The target is a DUF6916 family protein from Spartinivicinus.

Target sequence: MLATLTHQDFNKEINTPFIIKTNKSELILELAEVKVLRKAQGENQRDQFSLLFKGDAECFLPQQIYQLNHEIMGELSLFLVPVGRDHQSDHIQEGAYLYEAVFT

Starting nanobody (VHH), numbered sequentially along the chain: QVQLVESGGGLVQAGDSLRLACAASGITGTIRNVGWFRQAPGKEREYIARIYWLGGITYYADSVKGRYTISRDNAKNTAYLQMNSLKPEDTANYYCAARVLEPDSEYGVTSTYWGQGTQVTVSS

Folding the sequences together gives this model.
Amino acid sequence: MLATLTHQDFNKEINTPFIIKTNKSELILELAEVKVLRKAQGENQRDQFSLLFKGDAECFLPQQIYQLNHEIMGELSLFLVPVGRDHQSDHIQEGAYLYEAVFT
Amino acid sequence: QVQLVESGGGLVQAGDSLRLACAASGITGTIRNVGWFRQAPGKEREYIARIYWLGGITYYADSVKGRYTISRDNAKNTAYLQMNSLKPEDTANYYCAARVLEPDSEYGVTSTYWGQGTQVTVSS
């Protein structure tokens, strides 16, 4: 499943919520950016890309695999890496934790 | 051209309720979400609530959780913020912002549009 997803599949879902359910709560990750890292070098390879997710400013997610649920894309198992905090003031709550998932 | 217009602000007493509306016009793309923000005099802008069009999922900042409810009317391209049990600390200029996925974009281009704000003043 993950091996067949492309950056175009995720481009359709920019600024939509991906939900991590825990025993105690639902955590919202907003897909903020899809970035192409490297163009495919053969017909049987996909472009390498990354996803940037914006989370809550007060709930930190450590680096691990998470099950994300999305209304359109269904359930996804993504390895999320914390990459800092969002200090842009144009949209999202200040200081939101940022997470990256890389697709190779 | 896209415009966001906030309405429903005013002067109220502590404990009162108000309902703000954020009406979007000129939309040619797809609204992805609408957020509400507020800025009190001398303070930085505070993100307080958001509603996602996909699935109707909502977020609330702790400062307003339990007192504010965000909702939407897709047919009117409008988001609403119901504010209950208002306190003097809620006095602020309230803004909405919309994330819109632009049409004809194979790259998933989105734009953010801001309203000009509506003042809410809560007296004791």
């Amino acid at each position: 499943m993950l091996a067949t997803l492309t950056h175009q599949d995720f481009n359709k879902e920019i600024n939509t919520p991906f939900i991590i359910k825990t025993n105690k709560s639902e955590l919202i990750l907003e897909l903020a950016e899809v970035k192409v890292l490297r163009k495919a070098q053969g017909e049987n390879q996909r472009d390498q890309f990354s996803l940037l997710f914006k989370g809550d400013a007060e709930c930190f997610l450590p680096q691990q695999i998470y099950q994300l649920n999305h209304e359109i894309m269904g359930e996804l198992s993504l390895f999320l890496v914390p990459v800092g905090r969002d200090h842009q003031s144009d949209h999202i709550q200040e200081g939101a934790y940022l997470y990256e998932a890389v697709f190779t | 051209q896209v415009q966001l217009v906030e309405s429903g602000g005013g002067l109220v007493q502590a404990g009162d309720s108000l309902r703000l509306a954020c009406a979007a016009s000129g939309i040619t793309g797809t609204i992805r979400n609408v957020g509400w923000f507020r800025q009190a005099p001398g303070k930085e802008r505070e993100y307080i609530a958001r509603i996602y069009w996909l699935g109707g999922i909502t977020y609330y900042a702790d400062s307003v959780k339990g007192r504010y409810t965000i909702s939407r009317d897709n047919a009117k391209n409008t988001a609403y913020l119901q504010m209950n049990s208002l306190k003097p600390e809620d006095t602020a200029n309230y803004y909405c912002a919309a994330r819109v996925l632009e049409p004809d974009s194979e790259y998933g281009v989105t734009s953010t549009y801001w309203g000009q704000g509506t003042q809410v003043t809560v007296s004791s």

The structures and binding outcomes here are all predictions, with no laboratory measurements behind them.

## Step 1: L54R and T110I

The nanobody's Leu54, in CDR2, rests against target Thr16, Glu71 and Ile72, while its Thr110, in CDR3, hydrogen-bonds to target Asn15. What happens when they become arginine and isoleucine?

Result: The modelled interaction gets much weaker, so the starting design stays. Arg54 forms salt bridges with target Glu13 and Glu71 but leaves Thr16, and Ile110 only grazes target Ile14 and Asn15. The new charge pairs apparently cannot make up for the lost packing and hydrogen bond.

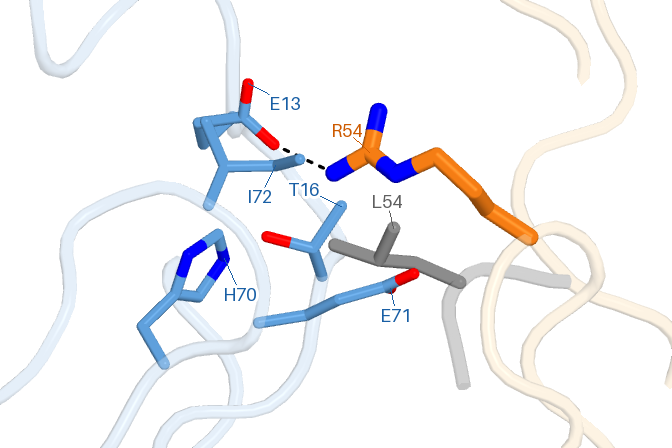
L54R beside target Glu13, Thr16, Glu71 and Ile72, with the old side chain gray, the new one orange and target residues blue. Throughout, dashed lines are the polar contacts of just the one model drawn; a bond that most other predictions lack is treated as absent in the text.

## Step 2: T110I

What if T110I is made alone, removing the hydroxyl that bonds to target Asn15?

Result: Predicted affinity decreases, and the mutation is dropped. Ile110 leans on target Ile14, but this nonpolar contact seems a poor exchange for the hydrogen bond. The loss is smaller than in step 1, suggesting that L54R does harm of its own.

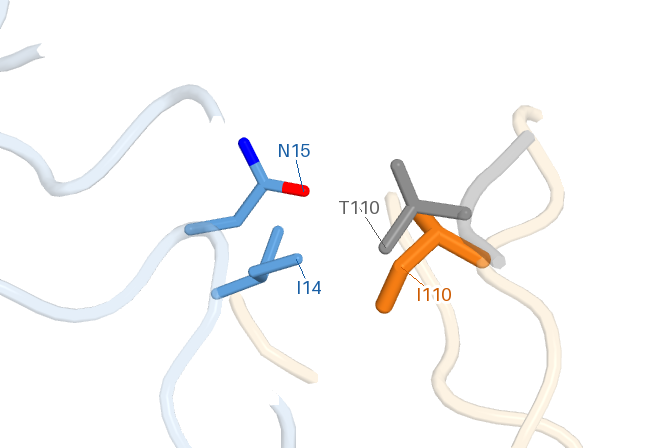
T110I next to target Ile14 and Asn15.

## Step 3: S111E and T112I

In CDR3, Ser111 has no consistent target contact and Thr112 only brushes target Asp90. Do a glutamate and an isoleucine here make a difference?

Result: Predicted binding is essentially unchanged, and the starting design stays. Neither new side chain settles against the target, which probably explains the indifference. Contacts that appear elsewhere, including a salt bridge from nanobody Arg50 to target Glu30, bring no net gain.

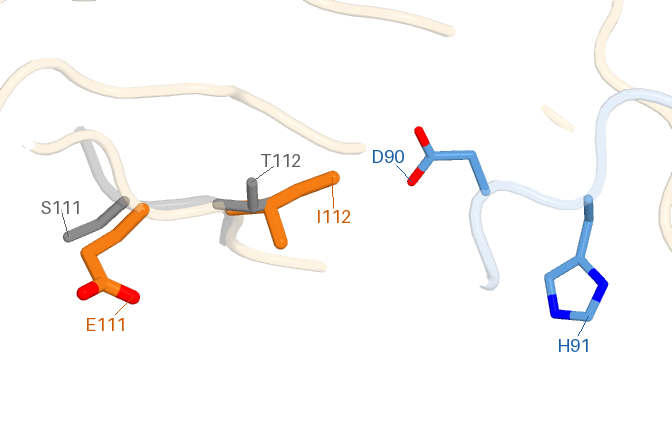
S111E and T112I with target Asp90 and His91.

## Step 4: T30S

Thr30, in CDR1, makes no lasting contact with the target. Does it matter if serine takes its place, removing one methyl group?

Result: The modelled interface improves, making this the best design so far. Ser30 has no stable target contact either. Elsewhere, nanobody Phe37 gains packing against target Ile92, and nanobody Arg32 loses its salt bridge to target Glu13. The loop may sit differently, but the contacts do not clearly explain the gain.

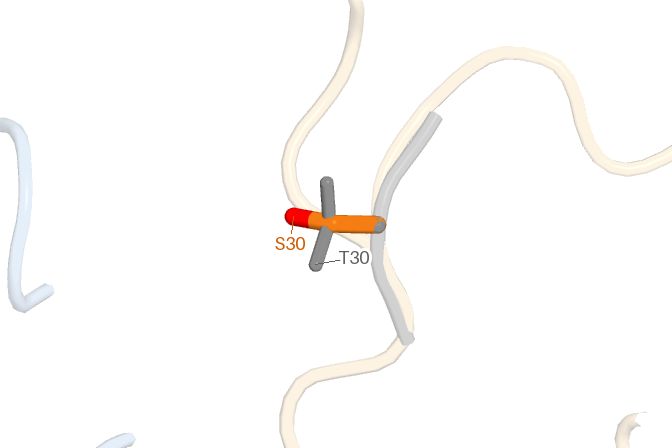
T30S, with no target residue near enough to draw.

## Step 5: Y52F and L54F

Tyr52, in CDR2, lies across target Asn15, Thr16, Pro17, Ile28 and Glu30, and hydrogen-bonds to that glutamate. Its neighbor Leu54 touches target Thr16, Glu71 and Ile72. How does phenylalanine fare at both positions?

Result: The variant is predicted to bind far more weakly and is set aside. It has no reliable placement on the target, so its contacts cannot be read. The missing hydroxyl at 52, the added bulk at 54, or both could be responsible.

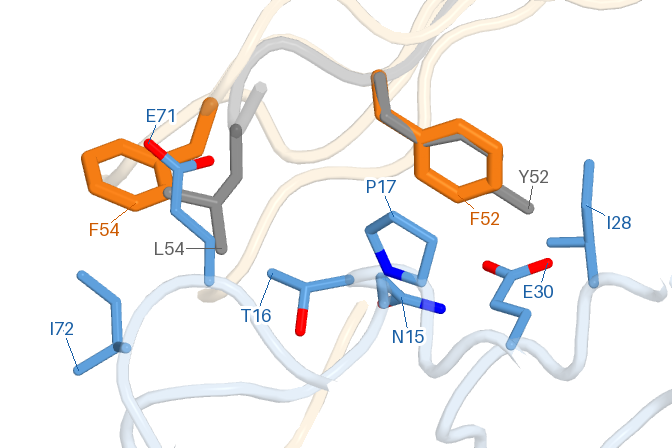
Y52F and L54F among target Thr16, Pro17, Ile28, Glu30, Glu71 and Ile72.

## Step 6: Y52A and Y107S

Nanobody Tyr52 covers the target patch around Pro17 and Ile28, whereas Tyr107, in CDR3, just reaches target Asn11. What follows when both rings give way to small side chains?

Result: Predicted affinity decreases sharply, and neither mutation is kept. No dependable bound structure emerges. Alanine cannot cover the surface that Tyr52 does, making it the likelier cause, although Y107S may contribute.

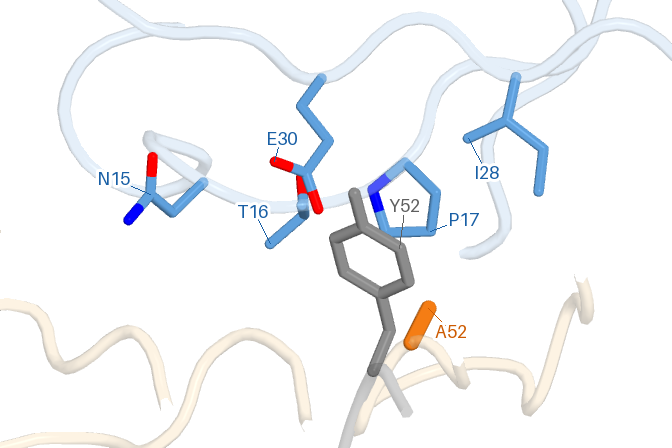
Y52A with target Asn15, Thr16, Pro17, Ile28 and Glu30.

## Step 7: R32H and I57V

Arg32, in CDR1, hydrogen-bonds to the backbone of target Lys12 and lies against Asn15. Ile57, in CDR2, contacts target Pro17, Ile19 and Ile28. What does shortening them to histidine and valine do?

Result: The modelled interface deteriorates greatly, and the pair is discarded. The nanobody's position becomes uncertain. Histidine plausibly lacks the reach for arginine's bond to the target backbone, but this step cannot separate the two mutations.

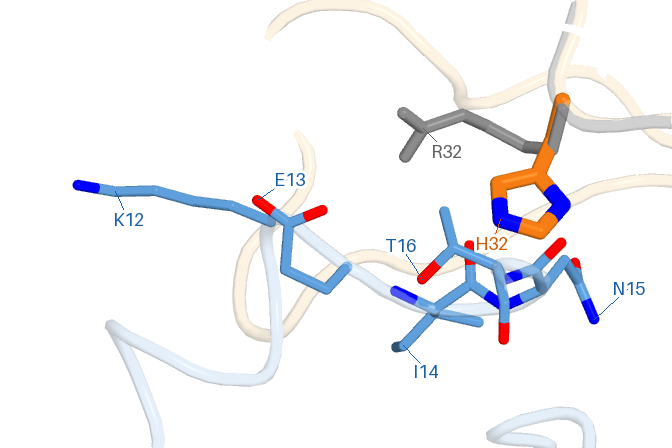
R32H, overlaid on the earlier design's pose, beside target Lys12 through Thr16.

## Step 8: L54N and G108T

Nanobody Leu54 sits against target Thr16, Glu71 and Ile72, and Gly108, in CDR3, skims target Asn11 and Ile14. How do two polar replacements, asparagine and threonine, perform?

Result: Together they are predicted to diminish binding substantially, so both are dropped. Asn54 retains only a faint contact with target Glu71, while Thr108 skims the same residues as glycine. Lost leucine packing is the likely cause, though threonine could also restrict the loop.

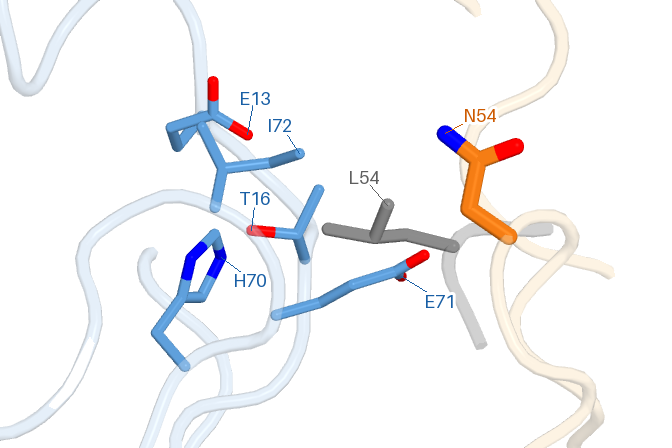
L54N near target Thr16, His70, Glu71 and Ile72.

## Step 9: R99L and T110F

In CDR3, Arg99 touches target Asn15 and sits near the similarly charged target Lys54. Nanobody Thr110 bonds to Asn15 and now also contacts target Ile14. What if both CDR3 residues become hydrophobic?

Result: The modelled interaction gets far weaker, and the best design so far stands. There is no trustworthy docked arrangement to inspect. Any relief from charge repulsion is presumably outweighed by placing bulky nonpolar groups around the target's polar Asn15.

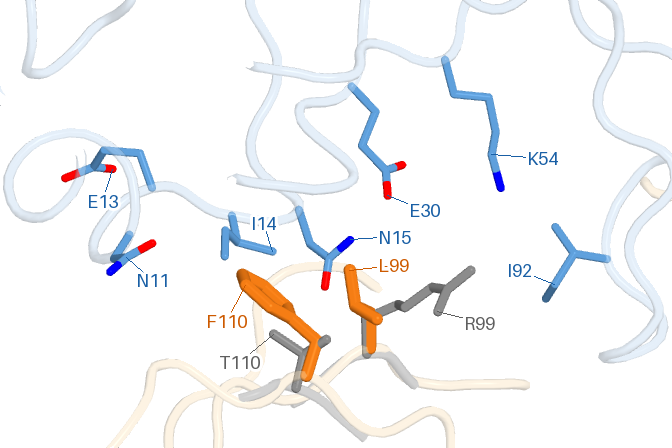
R99L and T110F, superimposed on the earlier design's pose, with target Ile14, Asn15, Glu30 and Lys54.

## Step 10: L54K

Nanobody Leu54 touches the target's acidic Glu71 as well as Thr16 and Ile72. How does a positively charged lysine do here, with nothing else changed?

Result: Predicted affinity decreases steeply, so leucine stays. Lys54 keeps only the contact with target Ile72. As with arginine, a long charged chain seems unable to reproduce the fit of a compact, branched one, even with glutamates nearby.

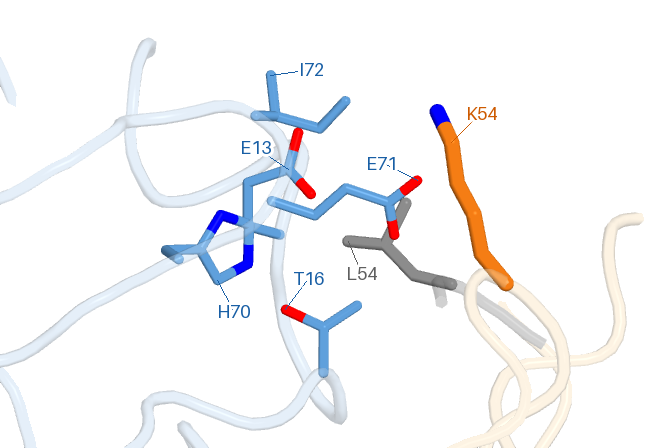
L54K alongside target Glu13, Thr16, Glu71 and Ile72.

## Step 11: I57V and T112E

Nanobody Ile57 rests on target Pro17, Ile19 and Ile28, all in strands, while nanobody Thr112 currently has no regular partner. What comes of trimming the first to valine and making the second a glutamate?

Result: This variant is predicted to bind more tightly and becomes the best design so far, adding both mutations to T30S. Val57 keeps target Pro17 and Ile28 but releases Ile19, and Glu112 makes no persistent contact. These contacts do not explain the gain or show which mutation earns it. Valine's acceptability here does point toward R32H as the problem in step 7.

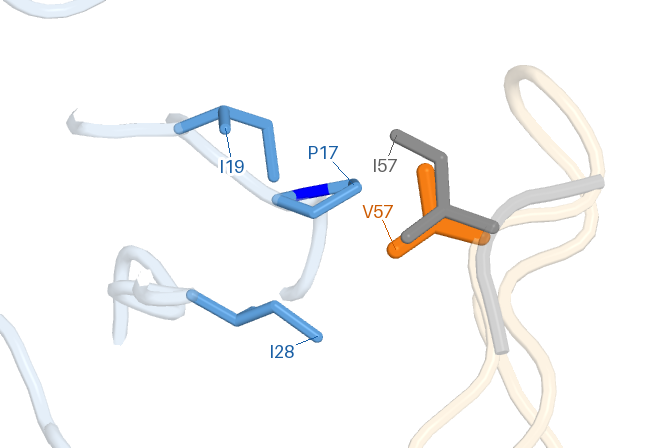
I57V with target Pro17, Ile19 and Ile28.

## Step 12: Y52D and Y59F

In CDR2, Tyr52 spans the target's Pro17 and Ile28 patch and bonds to Glu30, while Tyr59 now only grazes target Ile28 and Asp56. What happens with aspartate at 52 and phenylalanine at 59?

Result: The modelled interface deteriorates severely, and neither mutation carries forward. The complex cannot be modelled with confidence. Asp52 would remove the ring and put a negative charge near target Glu30, a probable penalty whatever Y59F contributes.

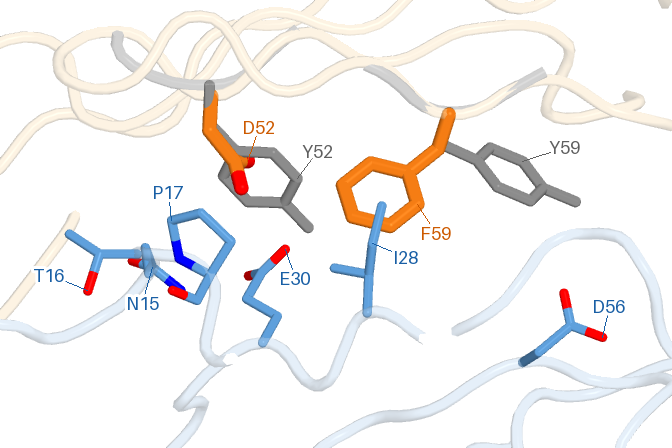
Y52D and Y59F, laid onto the earlier design's pose, with target Pro17, Ile28, Glu30 and Asp56.

## Step 13: L54F

Nanobody Leu54 now nestles against target Thr16, His70, Glu71 and Ile72. Does a larger hydrophobic side chain suit this spot when Tyr52 is left in place?

Result: L54F alone is predicted to diminish binding greatly and is dropped. No convincing binding position is found. With arginine, asparagine and lysine also faring poorly, the site appears to need leucine's size and shape as well as its nonpolar character.

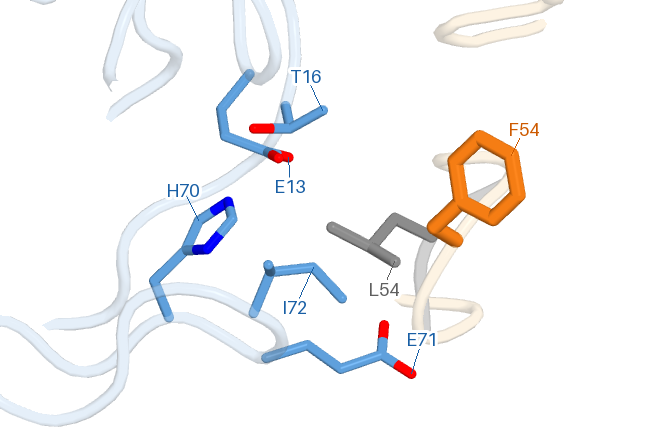
L54F beside target Thr16, His70, Glu71 and Ile72.

## Step 14: R32Y

Nanobody Arg32 lies along target Asn15 and bonds to the backbone of Lys12, in a target helix. What is the effect of putting tyrosine there?

Result: The nanobody is predicted to bind much more weakly, so arginine remains. The variant's orientation on the target is unresolved. Like histidine, tyrosine offers a rigid ring, which probably cannot present a hydrogen-bond donor where flexible arginine does.

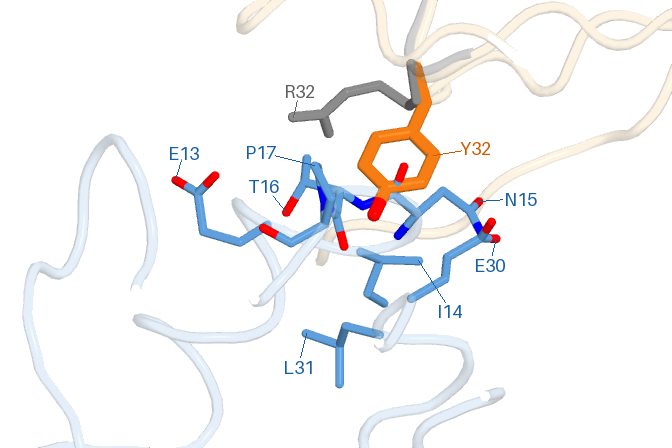
R32Y, overlaid on the earlier design's pose, near target Glu13 through Pro17, Glu30 and Leu31.

## Step 15: Y52Q and E106D

Nanobody Tyr52 combines packing around target Pro17 with a hydrogen bond to Glu30. Glu106, in CDR3, makes a backbone hydrogen bond with target Asn11. How do glutamine and aspartate compare?

Result: Predicted affinity decreases by a wide margin, and both mutations are left behind. The bound structure is too uncertain to interpret. Glutamine can hydrogen-bond but lacks a broad ring, which may explain the loss, although E106D is not tested separately.

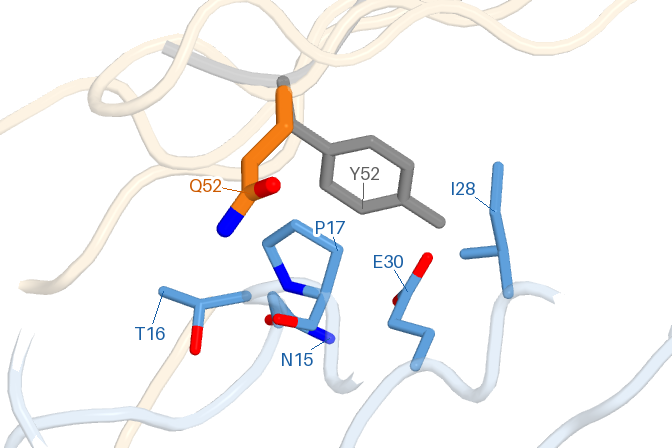
Y52Q, superimposed on the earlier design's pose, with target Thr16, Pro17, Ile28 and Glu30.

## Step 16: R50G and T110L

Arg50, in CDR2, lightly touches target Glu30. Nanobody Thr110 contacts target Ile14 and hydrogen-bonds to Asn15. What do glycine and leucine do in their places?

Result: The modelled interaction gets much weaker, and the pair is not kept. Gly50 has no stable contact, and Leu110 presses against target Asn15 without bonding to it. Nanobody Asn33 and Arg99 also lose their contacts with Asn15. Disruption around that residue probably outweighs a new salt bridge from Arg99 to target Glu30, though either mutation could contribute.

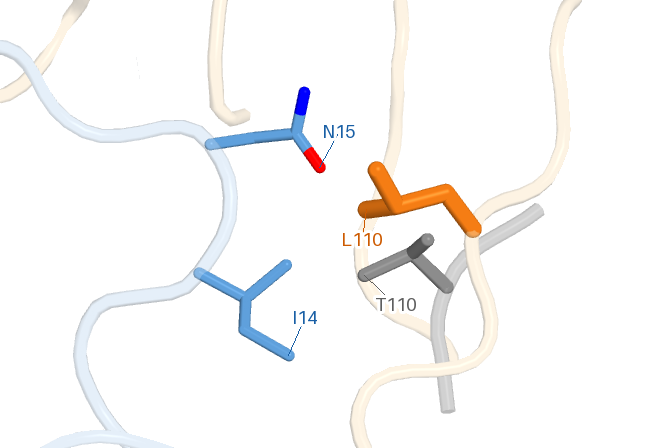
T110L next to target Ile14 and Asn15.

## Step 17: Y52F

The ring of nanobody Tyr52 covers target Asn15, Thr16, Pro17, Ile28 and Glu30, and its hydroxyl bonds to Glu30. What if only the hydroxyl goes?

Result: The variant is predicted to bind more weakly, so tyrosine stays. Phe52 covers the same residues but loses the hydrogen bond, and target Glu30 pairs with nanobody Asn33 and Arg50 instead. The hydroxyl appears useful, and the larger losses in variants lacking the ring suggest that its packing matters too, although those carry second mutations.

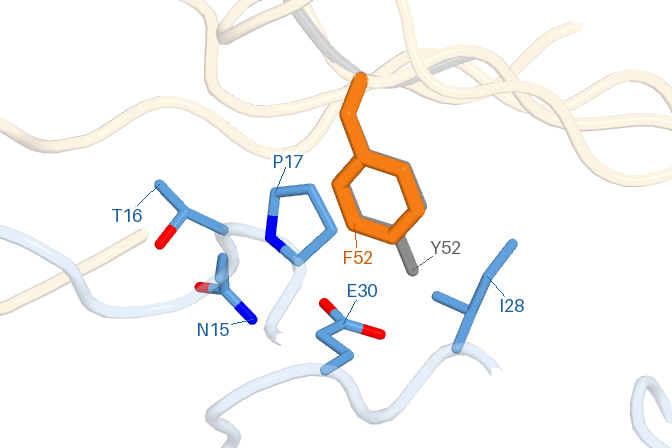
Y52F with target Asn15, Thr16, Pro17, Ile28 and Glu30.

## Step 18: L101T and T110S

In CDR3, Leu101 brushes target Asn11 and Lys12, while Thr110 touches target Ile14 and bonds to Asn15. How does the design respond to smaller, hydroxyl-bearing residues at both positions?

Result: The pair is predicted to boost binding and joins the best design so far. Ser110 gives up the packing against target Ile14 but keeps the bond to Asn15, and Thr101 just reaches Ile14. Unlike isoleucine, leucine and phenylalanine, serine preserves the hydroxyl at 110, which likely explains why it is tolerated. The gain itself cannot be assigned to either mutation.

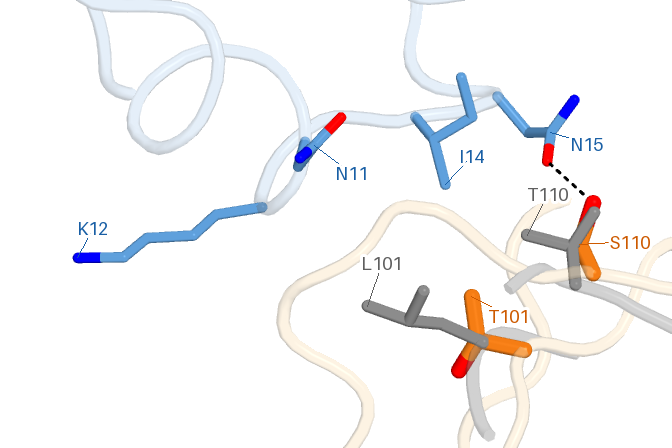
L101T and T110S near target Asn11, Lys12, Ile14 and Asn15.

## Step 19: R99S and E112D

Nanobody Arg99 rests against target Asn15. Nanobody Glu112 now lies against target Ile92 and hydrogen-bonds to its backbone. What happens when both side chains are shortened?

Result: The modelled interface deteriorates markedly, and neither mutation is adopted. Ser99 still touches target Asn15, but Asp112 loses hold of Ile92, and nanobody Glu106 loses its backbone bond with target Asn11. Aspartate may be too short to reach the target loop, though removing Arg99 could also unsettle CDR3.

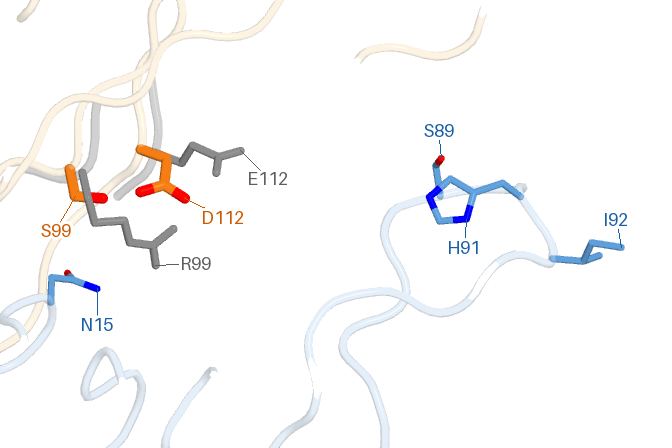
R99S and E112D with target Asn15, Ser89, His91 and Ile92.

## The final design

The best design overall comes from step 18 and carries T30S, I57V, L101T, T110S and T112E. It is predicted to bind much more tightly than the starting nanobody, and its interface is modelled with confidence.

Final sequence: QVQLVESGGGLVQAGDSLRLACAASGITGSIRNVGWFRQAPGKEREYIARIYWLGGVTYYADSVKGRYTISRDNAKNTAYLQMNSLKPEDTANYYCAARVTEPDSEYGVSSEYWGQGTQVTVSS

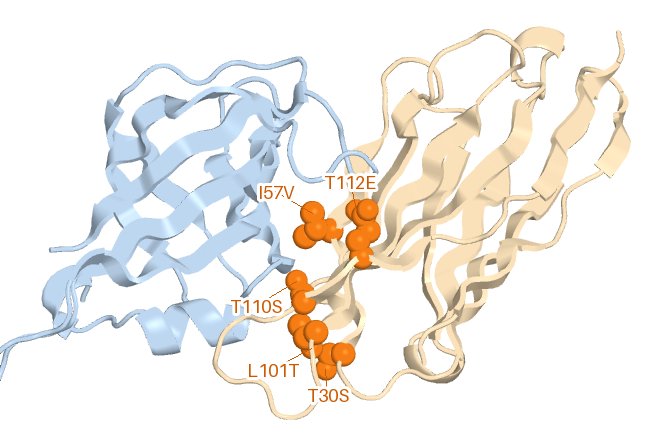
The whole final complex, with the target pale blue, the nanobody pale orange and side chains that differ from the start as orange spheres.

## What this target wants from a binder

The predictions favor a closely fitted CDR2. Tyrosine at 52 lays its ring over target Thr16, Pro17 and Ile28 and offers a hydroxyl to Glu30. Leucine at 54 fits against target Thr16, Glu71 and Ile72, and valine at 57 is enough to cover target Pro17 and Ile28.

Around target Asn15, they favor hydrogen-bonding partners. Nanobody Arg32 reaches the backbone of target Lys12 and Ile14, nanobody Asn33 bonds to the Asn15 backbone, and a small hydroxyl-bearing residue at 110 also bonds to Asn15. Nanobody Arg99 and Glu112 appear worth keeping together, with Glu112 joining framework Phe37, Arg45 and Tyr47 along the target loop from His91 to Gln93. The nanobody's Ser30 and Thr101 belong to the favored combination, though their roles are unclear.

The predictions argue against removing the ring or hydroxyl at 52, placing positively charged, polar or aromatic residues at 54, swapping Arg32 for a ring, and putting large hydrophobic residues at 110. In these models, conservative mutations that preserve the central packing and hydrogen bonds do better than those that gain salt bridges at their expense.